The surface this antibody Fv covers on its target, an antibiotic biosynthesis monooxygenase from Pseudomonadota, is mostly helical. One helical stretch presents a phenylalanine among several lysines and leads into a loop bearing an aspartate, while a second offers mainly small and polar side chains. All structures and binding effects described here come from computation, and none has been measured at the bench.

Target sequence: MEIRQLLALGTTMLAMASAPAFAQDSREPYVRVAEIEIDPGQLESYKAAVNEQIEAAVRLEPGVLALYAVADKENPARILVFEMYADVEAYRAHLETDHFKKYKFTTQDMVKSLKLRDAVPIRLGAKPR

Starting Fv: VH: QVQLQESGPGLVKPSETLSLTCTVSGFLSSKKTYHWVRQAPGKGLEWLGVINKDGLSYYNTPFTSRLTISVDTSKNQFSLKLSSVTAADTAVYYCARAGSDGTLHWGQGTLVTVSS VL: EIVLTQSPDFQSVTPKEKVTITCRASQSVFGRLHWYQQKPDQSPKLLIKHASTLHSGIPSRFSGSGSGTDFTLTINSLEAEDAATYYCQQLFIMPRTFGQGTKLEIK

Co-folded model of the target and the binder:
Amino acid sequence: MEIRQLLALGTTMLAMASAPAFAQDSREPYVRVAEIEIDPGQLESYKAAVNEQIEAAVRLEPGVLALYAVADKENPARILVFEMYADVEAYRAHLETDHFKKYKFTTQDMVKSLKLRDAVPIRLGAKPR
Amino acid sequence: QVQLQESGPGLVKPSETLSLTCTVSGFLSSKKTYHWVRQAPGKGLEWLGVINKDGLSYYNTPFTSRLTISVDTSKNQFSLKLSSVTAADTAVYYCARAGSDGTLHWGQGTLVTVSS
Amino acid sequence: EIVLTQSPDFQSVTPKEKVTITCRASQSVFGRLHWYQQKPDQSPKLLIKHASTLHSGIPSRFSGSGSGTDFTLTINSLEAEDAATYYCQQLFIMPRTFGQGTKLEIK
């Protein structure tokens, strides 16, 4: 369950794909939550990079179902990203895209900490936009 | 202190593949990134690309079709291959490691000459 | 891609003089700019990180300033060993880019 841990920024995503998600099968959404602390002096640079990456991922990758990035209102350098992929293979494909690699290396020295958690959906609801 | 050392042939024929290896004296780290930069004689620095410990890479735009960077964690090495070289690829090639603040720690560099 | 343009390309300088080198980015890089020094036949060495932070071990005669698109490296009272080529590098976005370099020679 919480066997995801350390190497969540692109550097180790391939290794995480080898660990079976509890109760995950190929038809269920693969859901992750990223908790990111950004160097406050780099926050505007980080926002530009993550916006570019999310726009490209949603537009170009059918397997990226949702990427929602939000900043804590009281501490804007604390970012939460909700990630939903069609399956684990869609997640692995996402890691190989040029827009993800650009984002990963652009932001590597802006990130003070990253915690990635695999999540099991209880209910995933959204209105059409 | 971590040391980086470039190695490989100093002479490569036109149209062939330039191949270099950088040996890192410590272990490759997930908190670092590994870079190649070159400098043609009498010219400035040109950033070629980056790779991480897990083999993810990103290349400078002019090199996307010719450049391959790879990593071998068991040997603490990362490598560069540049295909279809011409005289314009004659340069000193540096490997470098970037820390969490993006600063580069450079190897000593190796000259590669592309000549018949 | 962000183009960095340094000025001047070359300068012949007298010891003890104040020297100013500029770097202009084609778009804002905020404060994400480093300065490197390269002496003949040597690898580049870091001088200034993030526009203005002096790297450990670098003499205090070196300083950096600027943000956004316009950056300056200053050598206050030039020493003979400062004859070298100086490069700015932006770290705002991939791909990383360098300025074309500024060569300082001693008169």

Binder residues carry H: for the heavy chain or L: for the light chain, and target residues have no prefix. Numbering runs sequentially along each chain rather than following an antibody scheme.

At the start, H:T33, H:V50, H:N52, H:L56, H:Y58 and L:M94 surround F105. L:R32 reaches Q42 and D109, while L:F30 and L:F92 lie against E44 and S45, respectively. Each design is built on and compared with the working design, the best one so far.

## Design 1: H:N52D

The swap H:N52D in CDR-H2 is predicted to boost binding. Aspartate rests against F105 as asparagine does and adds a salt bridge to K104, while L:R32 picks up contact with S45. The likely benefit is a complementary charge with almost no change in size. This becomes the working design.

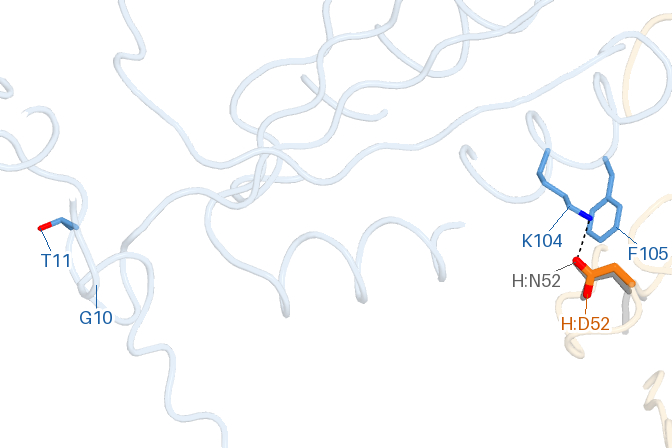
H:N52D beside K104 and F105, with the old side chain in gray, the new one in orange and target residues in blue. These views use one predicted model apiece and draw its polar contacts as dashes; some don't hold up in repeat predictions, and the text doesn't count them.

## Design 2: H:V50L and H:D101I

Together, H:V50L and H:D101I are expected to reduce affinity sharply. H:50 still meets F105, and H:101 in CDR-H3 still only grazes D109. Nearby contacts rearrange: H:M94's neighbourhood aside, H:L56 trades F100 for K104, L:M94 shifts its packing from T106 to K102, and L:R96 loses a salt bridge to D109. The larger leucine may crowd F105, but the loss cannot be assigned to either swap. Neither is kept.

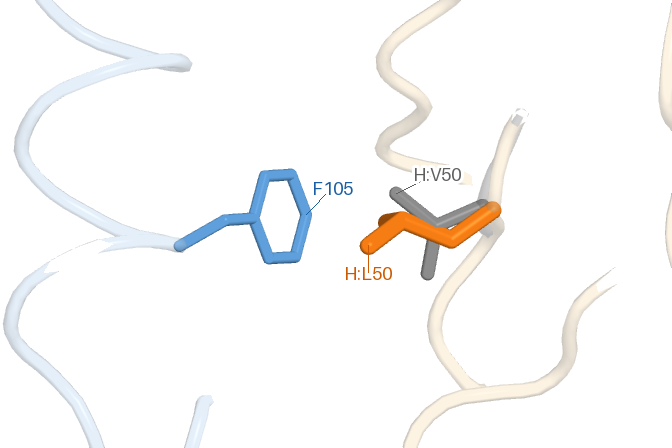
H:V50L next to F105, with the old binder superimposed on the new pose.

## Design 3: H:S57A and H:S100D

Predicted binding is about the same with H:S57A and H:S100D. Before and after, H:57 sits at the fringe of K101 and F105, and H:100 at the fringe of D109. Such marginal contact fits the lack of effect, and the working design stands.

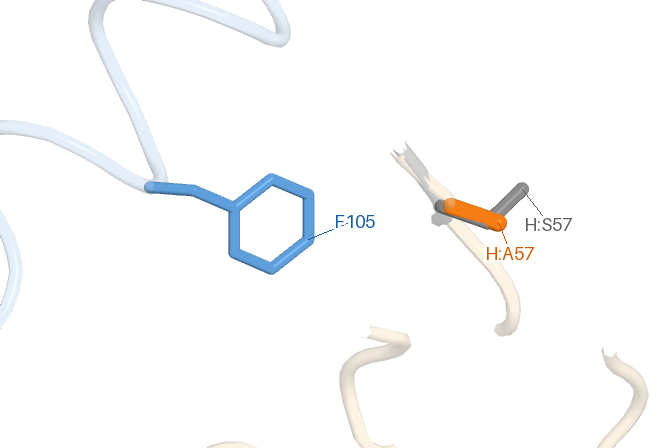
H:S57A near F105.

## Design 4: H:K32D and H:L56M

The calculation favors H:K32D combined with H:L56M. Methionine retains leucine's contacts with F100, K101 and F105 and extends to K104, as suits a flexible chain lying along the hydrocarbon part of a lysine. H:32 in CDR-H1 hardly reaches Q108 in either form, though reversing its charge could suit this lysine-rich surface. Either swap may be responsible, and both are carried forward.

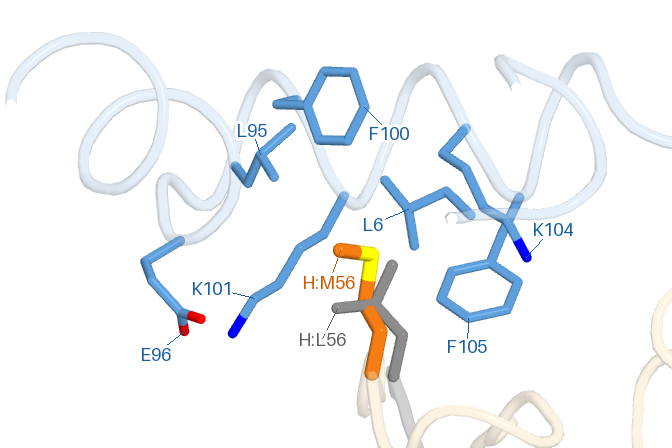
H:L56M among F100, K101, K104 and F105.

## Design 5: H:S30Y and H:G102N

With H:S30Y and H:G102N, the Fv is predicted to bind more weakly. H:30 exchanges a glancing contact with Q108 for equally faint ones with M1 and E2. The asparagine in CDR-H3 presses on D109, which glycine only skims. Meanwhile the light chain loses packing on Q42 and T106 and the L:R96 salt bridge. Added bulk beside D109 may disturb the light chain's fit, although neither swap is tested alone. Both are dropped.

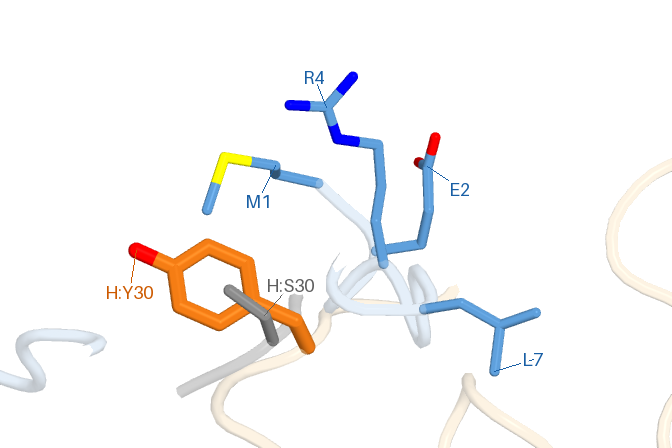
H:S30Y with M1, E2, R4 and L7.

## Design 6: L:R32H

L:R32H in CDR-L1 is expected to hurt. Arginine spans both parts of the site, hydrogen bonding to Q42, pairing with D109 and lying against Q42, S45 and M110. Histidine reaches only Q42 and S45, with a hydrogen bond to the latter. L:R96 also lets go of D109, and a new contact between L:I93 and T106 does not compensate. Arginine's length and charge both appear useful, so it stays.

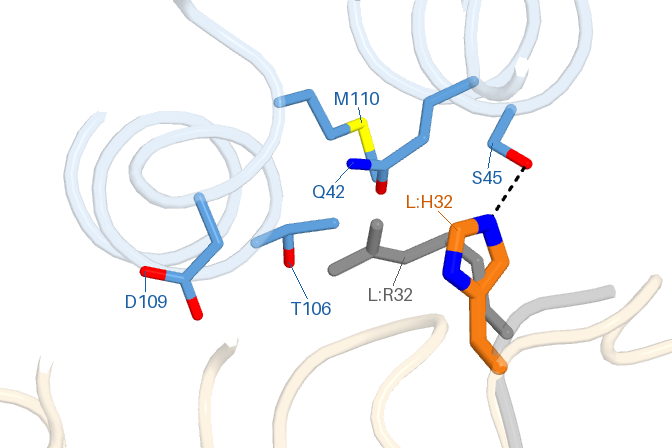
L:R32H amid Q42, S45, D109 and M110.

## Design 7: H:T33Y and H:D54H

The pair H:T33Y and H:D54H is strongly disfavored by the calculation. Tyrosine keeps threonine's contact with F105, adds Q108 and hydrogen bonds to K104. Histidine at H:54 gives up contact with R4 but also removes a like-charge approach to E2. These contacts do not explain so large a loss, though a bulky ring could strain the fit around F105. The working design is unchanged.

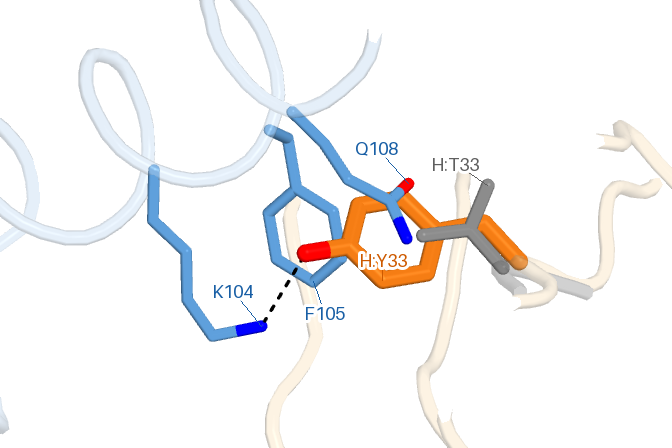
H:T33Y alongside K104, F105 and Q108.

## Design 8: L:F92G and L:I93S

In CDR-L3, L:F92G and L:I93S together are expected to enhance affinity. Both positions largely withdraw from the target: the phenylalanine's packing on S45 and A48 goes, as does the isoleucine's on K102. L:M94 also stops packing against T106. However, L:F30 now covers S45 and A48, suggesting that a trimmer CDR-L3 lets CDR-L1 settle onto that helix. Both swaps enter the working design.

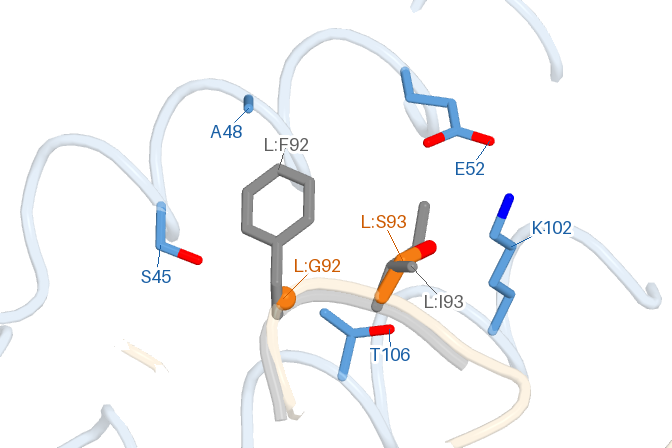
L:F92G and L:I93S with S45, A48, K102 and T106.

## Design 9: H:S30P and H:D52N

Combining H:S30P with H:D52N leaves predicted affinity essentially level. Asparagine stays against F105 but lacks the K104 salt bridge, while H:30 gains a backbone hydrogen bond to Q108. The gain may offset the loss, or the bridge may matter less in this background than in design 1. Neither swap is adopted.

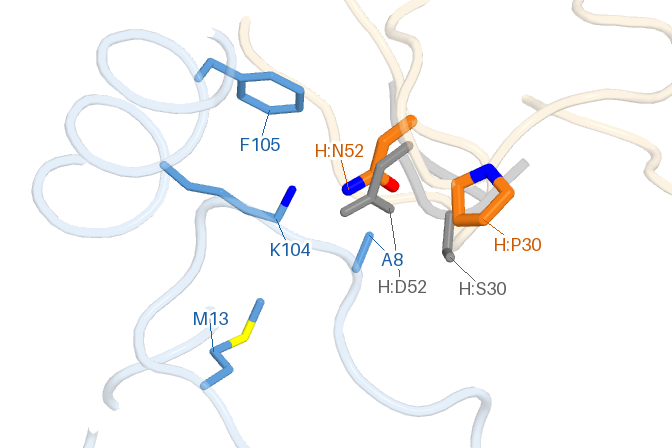
H:D52N and H:S30P with A8, M13, K104 and F105.

## Design 10: L:R96L

L:R96L is expected neither to help nor to hurt. This CDR-L3 arginine hydrogen bonds to the F105 backbone and pairs with D109, whereas leucine makes no lasting target contact. L:R32 gains a hydrogen bond to the T106 backbone, which may compensate. Arginine is retained, but losing its bridge seems insufficient to explain the setbacks in designs 2, 5 and 6.

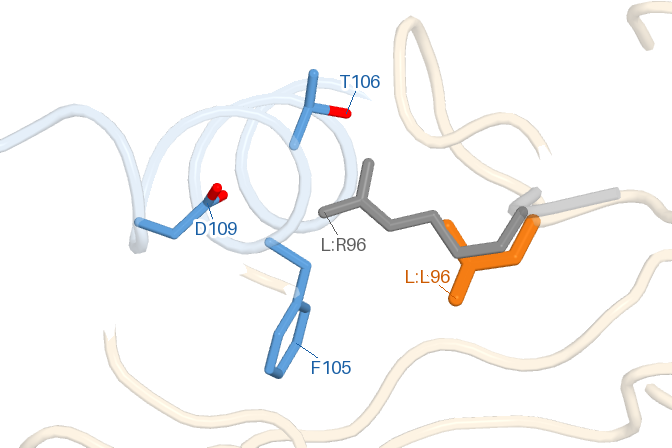
L:R96L near F105, T106 and D109.

## Design 11: H:S57T and H:Y58L

The calculation is indifferent to H:S57T with H:Y58L. H:57 remains peripheral, and leucine at H:58 keeps F105 while giving up tyrosine's contacts with K101 and K102. Covering F105 may therefore be this position's main job. The pair is not carried forward.

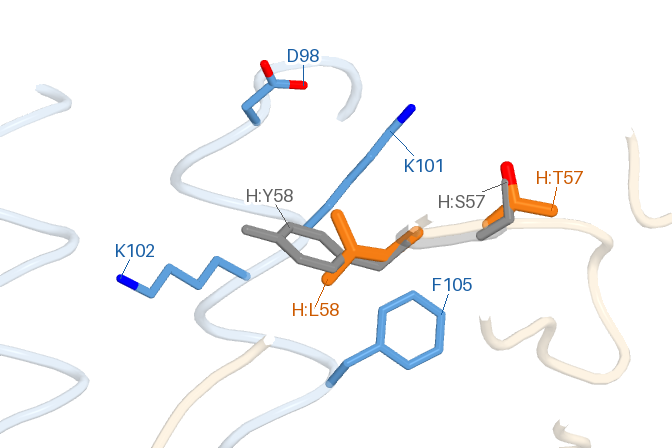
H:Y58L and H:S57T beside K101, K102 and F105.

## Design 12: H:S30E

H:S30E makes no appreciable difference to predicted binding. Where serine only brushes Q108, glutamate forms a backbone hydrogen bond to it, as proline does in design 9. That bond appears to be worth little by itself, and serine stays.

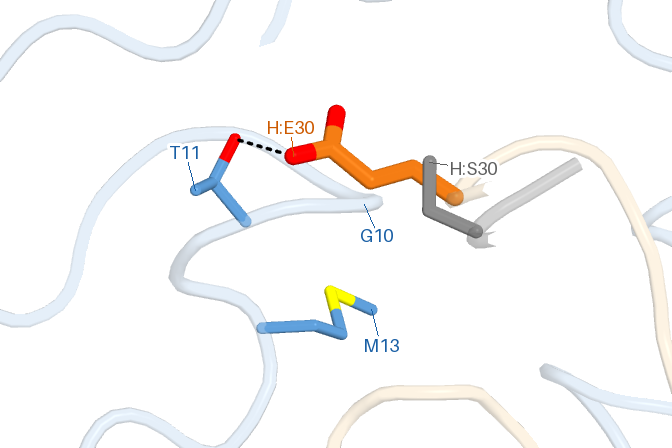
H:S30E with G10, T11 and M13.

## Design 13: H:D52F and H:D101H

An Fv carrying H:D52F and H:D101H is predicted to bind about as tightly as the working design. Phenylalanine replaces the salt bridge with packing across K104, F105 and Q108, and H:101 remains at the edge of D109. H:K31 and L:R32 gain hydrogen bonds, while L:R96 loses its polar contacts. Broader packing plausibly substitutes for the charge pair. Neither swap is taken up.

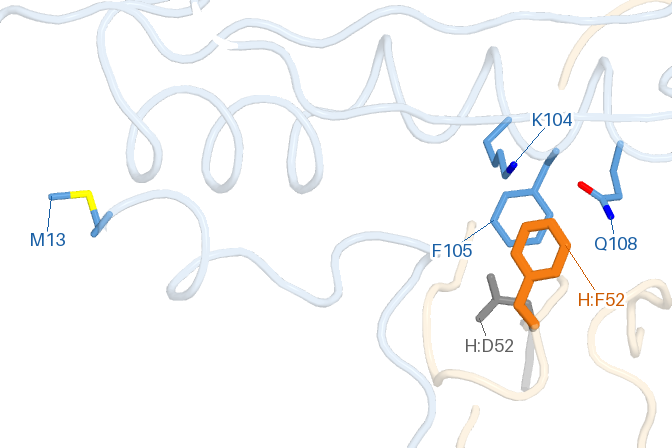
H:D52F against K104, F105 and Q108.

## Design 14: L:S93T and L:M94V

Expected affinity holds steady with L:S93T and L:M94V. Threonine, like serine, scarcely meets K102 and T106. Valine preserves methionine's packing on K102 and F105 and its backbone hydrogen bond to T106, so a shorter hydrophobic side chain seems sufficient. The working design stays as it is.

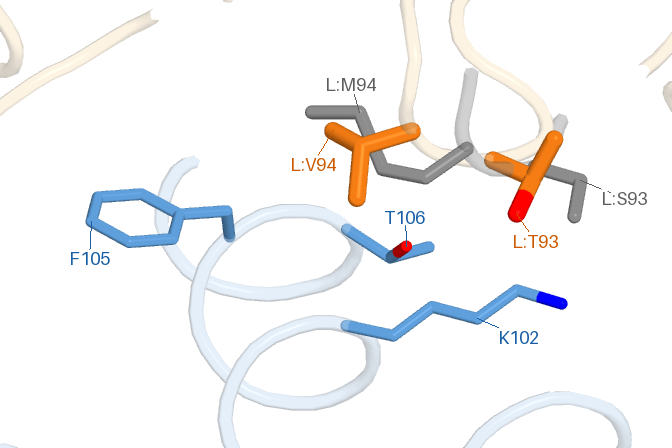
L:M94V and L:S93T beside K102, F105 and T106.

## Design 15: L:S93H

L:S93H is neither favored nor disfavored by the calculation. Serine skims K102 and T106, and histidine only T106. L:M94 loses its backbone hydrogen bond and L:R96 its polar contacts, while L:R32 gains a bond to the T106 backbone. This polar network seems able to rearrange at little cost. Serine is retained.

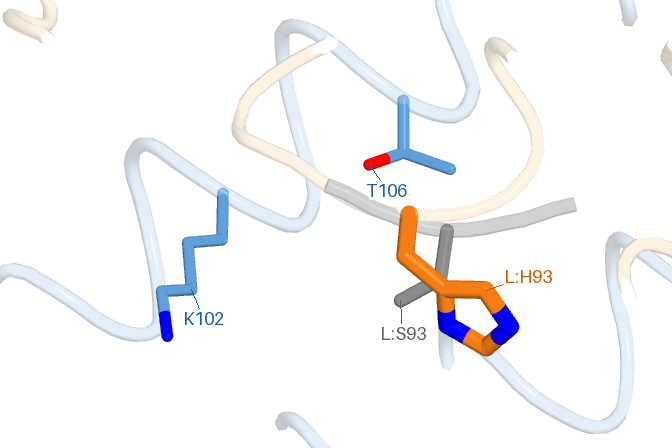
L:S93H near K102 and T106.

## Design 16: H:I51Y and H:D52A

H:I51Y with H:D52A is predicted to diminish binding. H:51 has little contact with F105 in either form. Alanine still meets F105 but cannot pair with K104, which turns to H:D54. H:M56 loses K101 and L:R96 its polar contacts, although L:R32 gains the T106 backbone. Alanine may be too small to replace aspartate, or tyrosine may distort CDR-H2. Both are set aside.

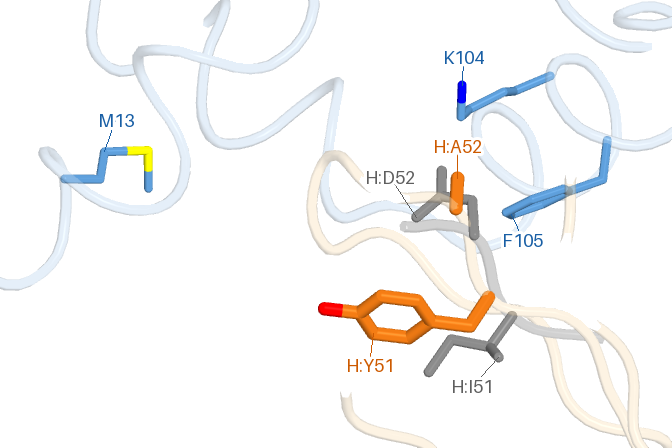
H:D52A and H:I51Y with M13, K104 and F105.

## The resulting design

The best of the series is design 8, which carries H:K32D, H:N52D, H:L56M, L:F92G and L:I93S. It is predicted to bind far more tightly than the starting Fv, and its interface is modelled with confidence.

Final Fv: VH: QVQLQESGPGLVKPSETLSLTCTVSGFLSSKDTYHWVRQAPGKGLEWLGVIDKDGMSYYNTPFTSRLTISVDTSKNQFSLKLSSVTAADTAVYYCARAGSDGTLHWGQGTLVTVSS VL: EIVLTQSPDFQSVTPKEKVTITCRASQSVFGRLHWYQQKPDQSPKLLIKHASTLHSGIPSRFSGSGSGTDFTLTINSLEAEDAATYYCQQLGSMPRTFGQGTKLEIK

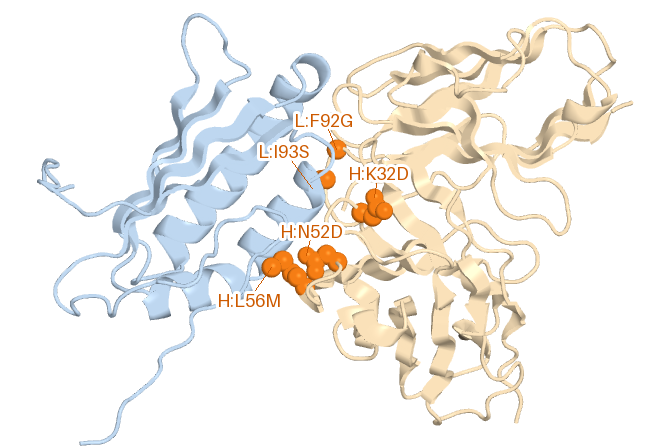
The whole final complex, with the target in pale blue, the binder in pale orange and side chains that differ from the start as orange spheres.

## What this target wants

The predictions favor enclosing F105 with H:T33, H:V50, H:D52, H:M56, H:Y58 and L:M94. At H:52 they favor aspartate facing K104, although asparagine and phenylalanine hold level in later paired swaps. Methionine at H:56 is favored in company with aspartate at H:32, and smaller hydrophobic residues appear acceptable at H:58 and L:94.

On the light chain, the calculation prefers a long, positive arginine at L:32 linking Q42 and D109, and a small pair at L:92 and L:93 with L:F30 covering E44, S45 and A48. L:R96 is replaceable, and variations at H:57 and L:93 offer no further predicted gain.

The predictions argue against histidine at L:32 and against the pairs H:S30Y with H:G102N and H:I51Y with H:D52A. Added bulk at H:33 or H:50 calls for the most caution: both adjoin F105 and figure in the largest predicted losses, though each comes with a second swap that may share the blame.